# Nanobody substitutions against an addiction module antidote protein

The surface this nanobody covers runs from a strand near the target's N-terminus through loops and across neighboring helices, mixing hydrophobic side chains with many acidic ones. The target is an addiction module antidote protein from Alphaproteobacteria.

Target sequence: MTMPLETTRFDILDYLKTPEDRLAYIEAAFEDGDPALITHALGDVARSIGMTAVAKEAGVTREALYKALSEKGDPRLSTLLGVTKALGLQLDVKPIGPGSLGA

Starting nanobody: QLQLVESGGGLVQAGGSMRLSCAASGTGKIFMMGWHRQAPGKQRELVAKISVEVISYDDSVKGRFTISRDNTKNTVYLQMNSLKVEDTAVYYCAATLHKITDIIYWGQGTQVTVSS

Structure prediction before any mutation:
Amino acid sequence: MTMPLETTRFDILDYLKTPEDRLAYIEAAFEDGDPALITHALGDVARSIGMTAVAKEAGVTREALYKALSEKGDPRLSTLLGVTKALGLQLDVKPIGPGSLGA
Amino acid sequence: QLQLVESGGGLVQAGGSMRLSCAASGTGKIFMMGWHRQAPGKQRELVAKISVEVISYDDSVKGRFTISRDNTKNTVYLQMNSLKVEDTAVYYCAATLHKITDIIYWGQGTQVTVSS
Repeated sequence: MTMPLETTRFDILDYLKTPEDRLAYIEAAFEDGDPALITHALGDVARSIGMTAVAKEAGVTREALYKALSEKGDPRLSTLLGVTKALGLQLDVKPIGPGSLGA
Repeated sequence: QLQLVESGGGLVQAGGSMRLSCAASGTGKIFMMGWHRQAPGKQRELVAKISVEVISYDDSVKGRFTISRDNTKNTVYLQMNSLKVEDTAVYYCAATLHKITDIIYWGQGTQVTVSS
């Protein structure tokens, strides 16, 4: 029995070619809730569309967008909202469930 | 570290059916699982994938192949019907993790041979 240890680099954009795939990818990141995953996922989707175009729509420089949407990025709320708007998305808030404080 | 184990390959006559399975084990939350295939002298190419609720197929297999996932076992299946000689290839299970999305993990591959 051989052990399956093989990995390769690949471009996630091969899986992000349709709006439905892009939305599912972003939704999964927000559902997980890790800020680093969220910025990374938004960055992948922005790359699939075009970083220059997304930066223009979000009102930031391309360099600022790249840094904000990296795993180590920590964008201001205004930048996050500009990015989601540029991607054609609106953030929505849903309760987590009964019995928790405020969510 | 993610490990992928394929099963179910072998020899089948054209027009027949075959089901592949891929079980994932290890650490990390899986985001996408799918199947690629590599015919002799060709590059590995995507056959089918599933992530969250989105399923997609290569055009050459639409209507003949069905991918499914057992959400409780991190296992994906590929049901292959109406097999053709041109489906002959090594089939590789593939997966990506939620937090490591620029690396794809591969199984060792399983040979599918379709004879006329």

All structures and binding effects here are computed, and none is measured. Numbering is sequential along each chain and follows no antibody scheme. Each candidate makes substitutions in the incumbent, the best nanobody so far.

## Candidate 1

Problem: What does F31L/I104T, spanning CDR1 and CDR3, do to the starting design?

Solution: Computed binding goes down. Neither design can be placed reliably on the target, so contacts offer no explanation. The start remains the incumbent.

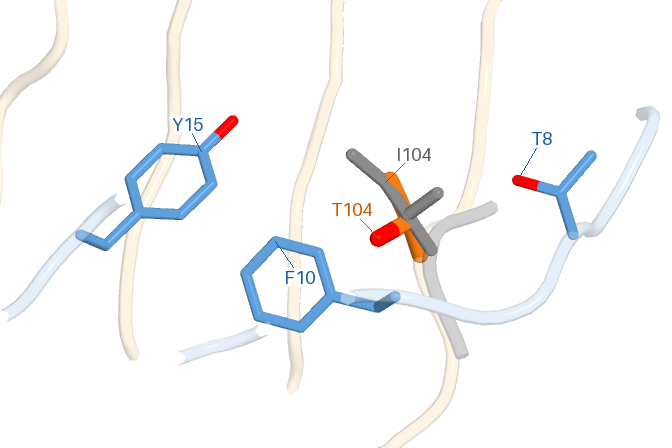
I104T near target T8, F10 and Y15, with the old side chain gray, the new one orange and target residues blue. Only one of the repeated predictions is pictured each time, with dashes for its possible hydrogen bonds; the description keeps to bonds found in a majority of the models.

## Candidate 2

Problem: How does F31L fare alone?

Solution: It is predicted to bind more tightly and becomes the incumbent. The nanobody now has a well-defined pose, with L31 against target Y25 and A28, where leucine may fit more easily than a bulky ring. The comparison also points to I104T as the liability in candidate 1.

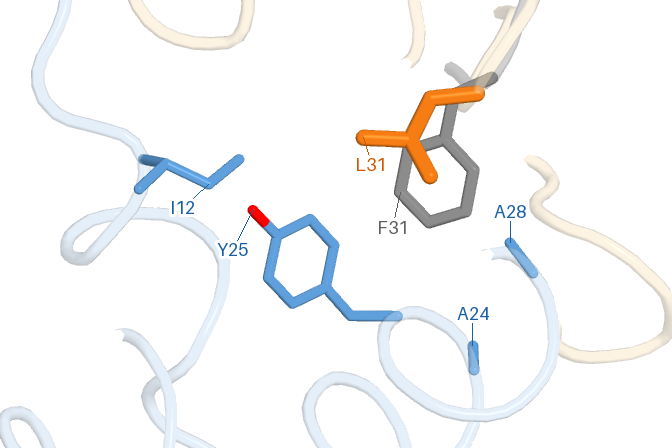
F31L near target I12, A24, Y25 and A28.

## Candidate 3

Problem: What follows when T101F puts an aromatic ring in CDR3?

Solution: Computed binding is about level, and T101 stays. Threonine touches target I12 and Y25, whereas phenylalanine meets Y25, L37 and H40. CDR2 gains hydrogen bonds to target E27 while binder V54 leaves target E20, a rearrangement without net benefit.

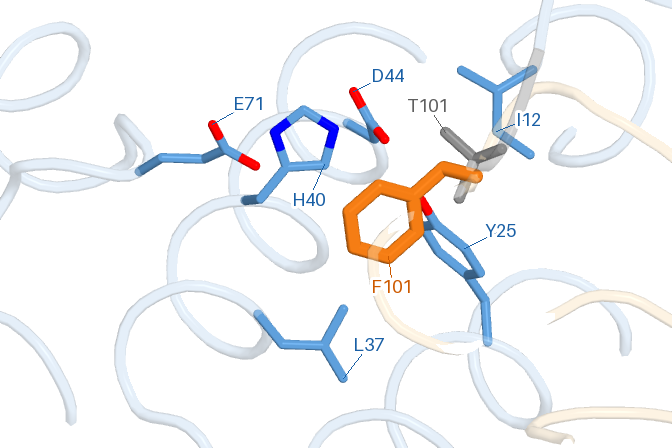
T101F among target I12, Y25, L37 and H40.

## Candidate 4

Problem: How does the calculation treat Y105R, at the end of CDR3?

Solution: It is disfavored. Y105 lies against target L5 and T7, while the arginine variant has no dependable placement. A charged group may be a poor partner for this patch of strand.

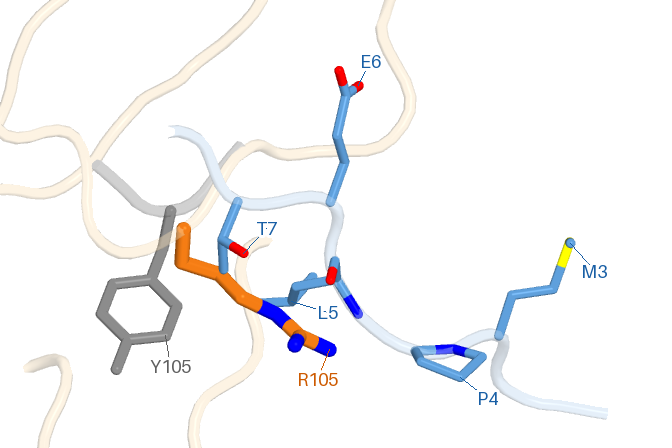
Y105R, laid onto the incumbent's pose, beside target L5, E6 and T7.

## Candidate 5

Problem: What comes of V52T/Y105L, in CDR2 and CDR3?

Solution: Predicted binding hardly moves, so the incumbent stands. Binder V52 rests on target E27 and A28, but T52 only grazes E31. L105 keeps tyrosine's contacts with target L5 and T7, although binder L2 and L4 lose touch with that leucine. Nonpolar bulk at 105 seems sufficient, with the caveat that Y105L is not tested alone.

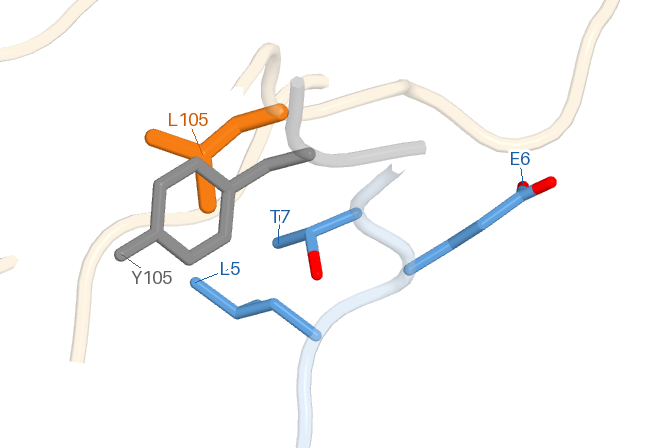
Y105L beside target L5, E6 and T7.

## Candidate 6

Problem: Does H98I, in CDR3, shift computed binding?

Solution: Not appreciably, and H98 is retained. Histidine contacts target D32 and L37, while isoleucine contacts A28 and L37. Target D32 forms a salt bridge with binder K99 instead, and these exchanges may balance out.

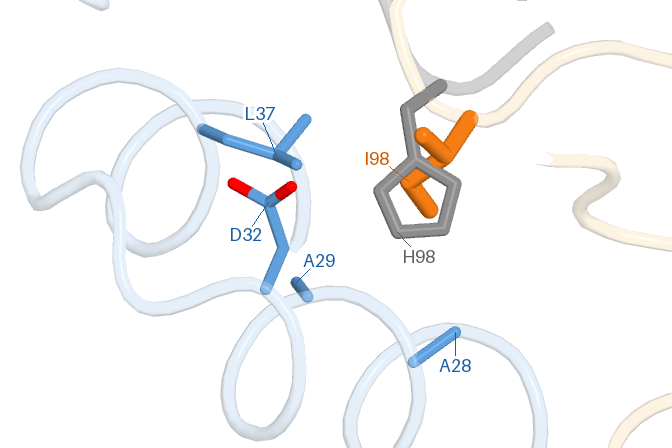
H98I near target A28, A29, D32 and L37.

## Candidate 7

Problem: What happens when I104K adds a charge to CDR3?

Solution: The candidate is predicted to bind far more weakly. I104 makes a backbone-to-backbone hydrogen bond with target T8 and sets its side chain against F10. Lysine yields no reliable pose, perhaps because a charge beside that ring unsettles the strand pairing too.

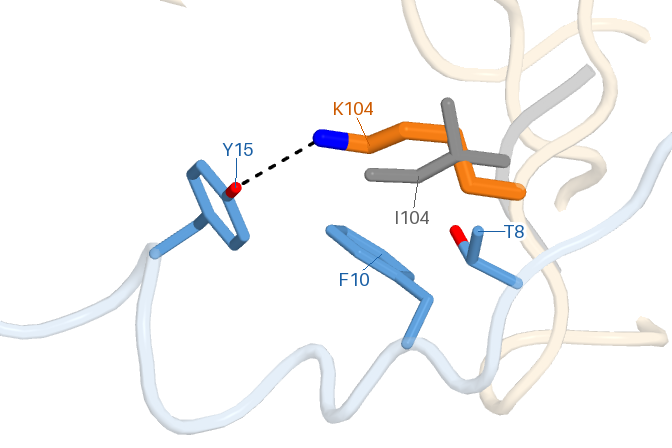
I104K near target T8, F10 and Y15.

## Candidate 8

Problem: How is the larger side chain of S51R received in CDR2?

Solution: Computed binding drops sharply. Serine only brushes target A24 and A28, and with arginine the docking becomes uncertain. Whatever room exists there probably cannot take so long and charged a residue.

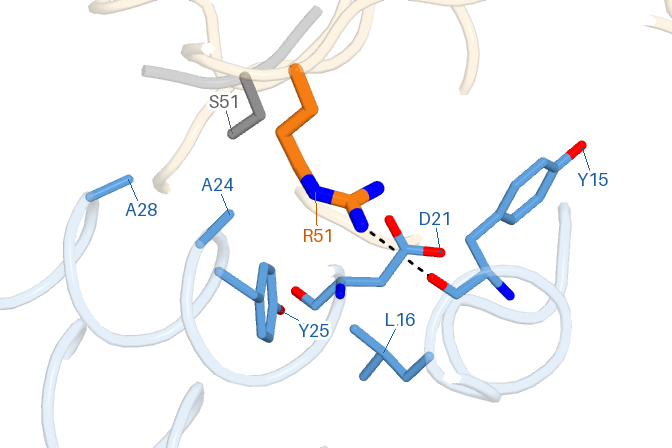
S51R among target Y15, D21, A24, Y25 and A28.

## Candidate 9

Problem: What is the effect of Y105S in CDR3?

Solution: It is disfavored by the calculation, and no convincing pose remains. Serine is probably too small and polar to replace tyrosine against target L5 and T7. Alongside the arginine and leucine variants, this suggests a need for sizable nonpolar surface.

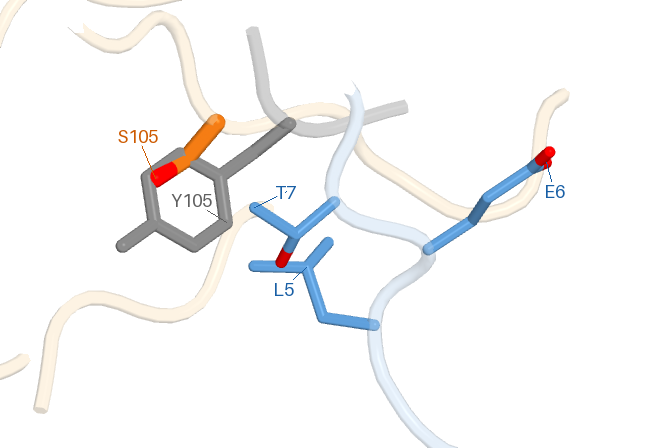
Y105S beside target L5, E6 and T7.

## Candidate 10

Problem: Where does K99Y, in CDR3, rank?

Solution: It roughly ties with the incumbent and is not kept. Lysine's salt bridge to target D34 becomes a hydrogen bond, and tyrosine adds contact with target L37, while binder H98 loses target D32. A charge at 99 appears dispensable.

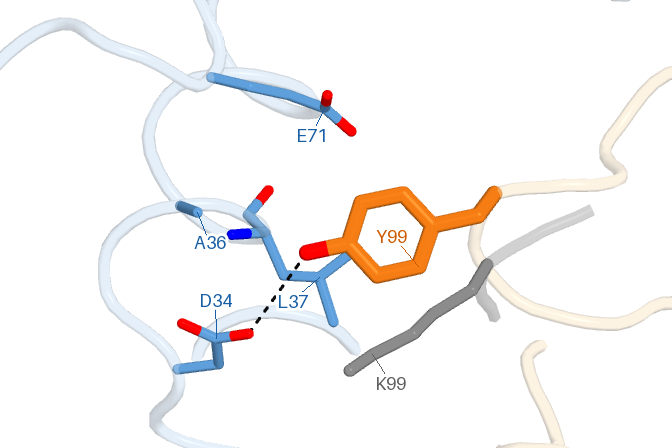
K99Y near target D34, A36 and L37.

## Candidate 11

Problem: What does K49N do in CDR2?

Solution: Predicted binding weakens. K49 lies along target Y15 and forms a salt bridge with D21, whereas the asparagine variant cannot be placed with confidence. Either the shorter reach or the missing charge could be responsible.

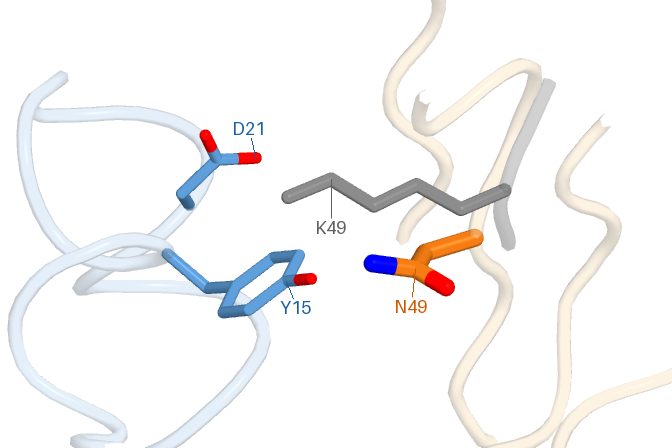
K49N beside target Y15 and D21.

## Candidate 12

Problem: How does I104V, which trims one carbon from CDR3, compare?

Solution: Computed binding falls. The pose that joins I104 to target T8 and F10 is no longer well supported. Since threonine, lysine and valine all retain the backbone groups needed for pairing, the preference probably reflects isoleucine's size and hydrophobicity.

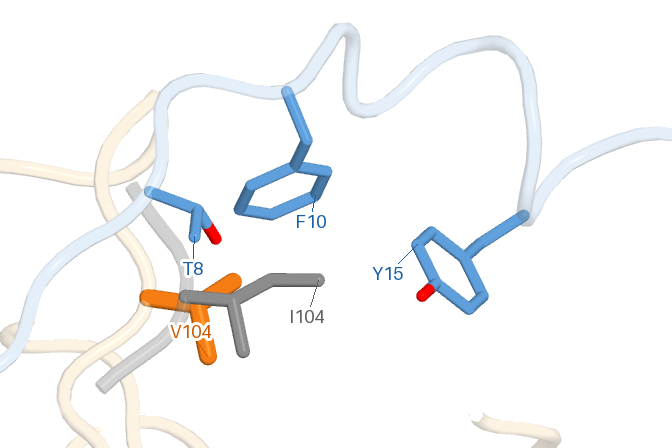
I104V near target T8, F10 and Y15.

## Candidate 13

Problem: What results from K49F in CDR2?

Solution: The calculation shows no clear preference, so K49 stays. Phenylalanine keeps the contact with target Y15 but gives up the D21 salt bridge. Binder L46 and I103 gain contacts with target Y15 and R9 respectively, and binder V54 loses target E20. Set beside K49N, this suggests that packing can make up for the charge.

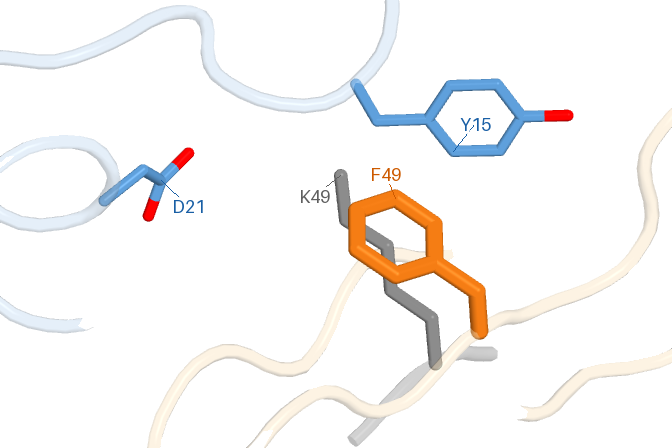
K49F beside target Y15 and D21.

## Candidate 14

Problem: How does S51L/T96I, in CDR2 and CDR3, perform?

Solution: It is predicted to bind far more tightly and becomes the incumbent. Where serine skims target A24 and A28, L51 presses against Y15 and Y25. I96 keeps threonine's contact with target F10 and adds Y15. Binder H36 and L46 also reach target Y15, and binder V52 meets target A24, although the salt bridge from binder K99 to target D34 is lost.

Enclosing target Y15 in largely nonpolar side chains plausibly explains the gain, and would fit the poor showing of arginine at 51. Neither substitution is tested alone, so the credit belongs to the pair.

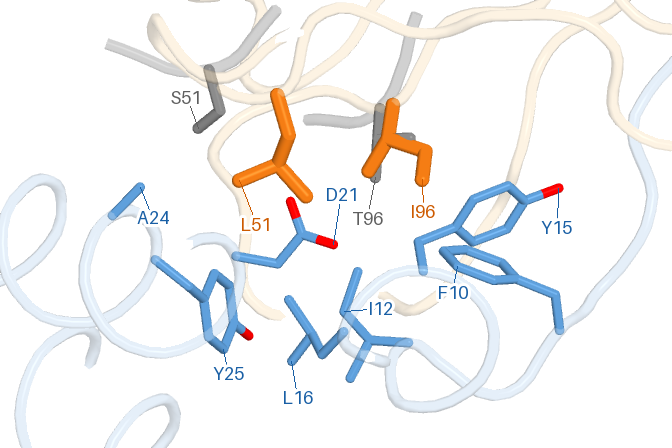
S51L/T96I among target F10, I12, Y15, A24 and Y25.

## Candidate 15

Problem: What does enlarging two CDR2 residues with V52Y/V54L do?

Solution: Computed binding stays about the same, and both valines remain. Binder position 52 extends from target A24 to E27, A28 and E31, hydrogen bonding to the last. Position 54 extends from target E20 to D21 and A24. Among other shifts, binder K99 regains target D34, but binder K49 and L51 stop packing against target Y15. Such losses may offset the wider coverage.

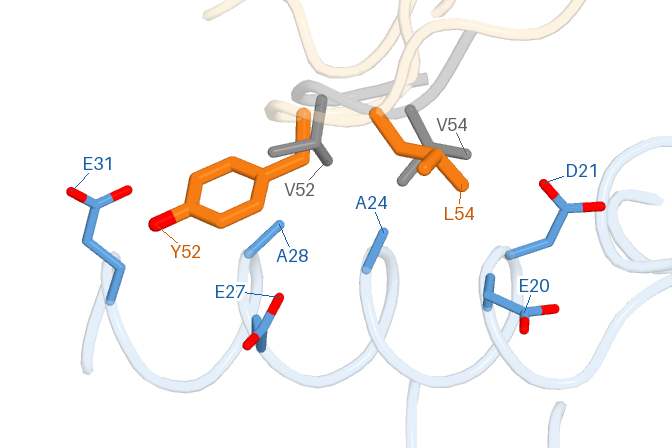
V52Y/V54L near target E20, D21, A24, E27, A28 and E31.

## Candidate 16

Problem: How does H98L, in CDR3, fare?

Solution: It is favored by the calculation and carried forward. Leucine touches the same target residues as histidine: A28, D32 and L37. The additions come nearby, where binder K99 forms a salt bridge with target D34 and leans on L37, and binder T101 hydrogen bonds to target H40. Leucine's shape may seat the loop better. H98I is neutral on an earlier incumbent, so branching or context may matter beyond hydrophobicity.

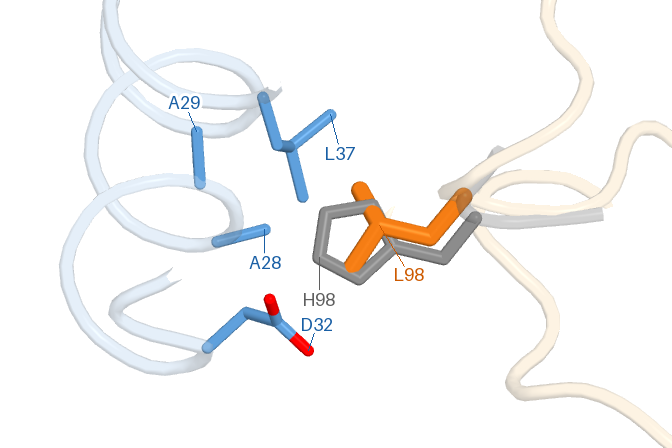
H98L near target A28, A29, D32 and L37.

## The resulting design

Candidate 16 is the overall best. It carries F31L/S51L/T96I/H98L, has a confidently modelled interface, and is predicted to bind far more tightly than the start.

Final nanobody: QLQLVESGGGLVQAGGSMRLSCAASGTGKILMMGWHRQAPGKQRELVAKILVEVISYDDSVKGRFTISRDNTKNTVYLQMNSLKVEDTAVYYCAAILLKITDIIYWGQGTQVTVSS

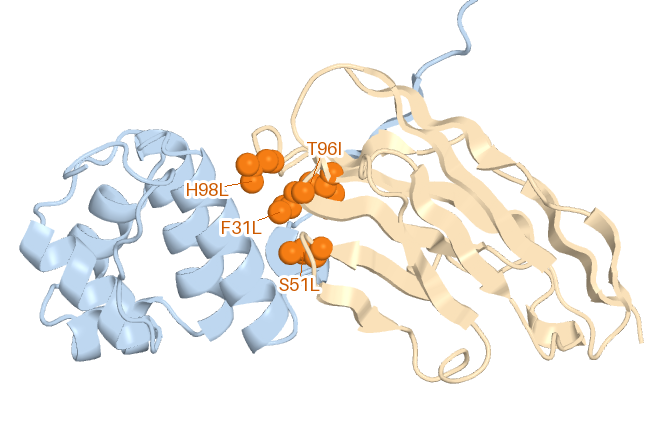
The final complex, with the target pale blue, the binder pale orange and side chains that differ from the start as orange spheres.

## What this target wants from a binder

The predictions favor medium-sized aliphatic side chains against the target's nonpolar surface. Binder L31, L51 and I96 together cover target F10, I12, Y15 and Y25, while binder L98 meets target A28 and L37.

They also favor pairing with the target's strand, where the backbones of binder D102, I104 and W106 bond to target F10, T8 and E6. Isoleucine is the best residue tried at binder 104. Position 105 appears to need nonpolar bulk, as in tyrosine or leucine, and position 49 a side chain that reaches target Y15, as lysine and phenylalanine do.

Modelled salt bridges accompany this packing, but those from binder 49 and 99 can each be traded for an aromatic residue's contacts. Extra bulk at 52 and 54 together, or at 101, brings no computed gain. The calculations argue against positive charge at binder 51, 104 or 105, small polar residues at 49, 104 or 105, and even a slight shortening of I104.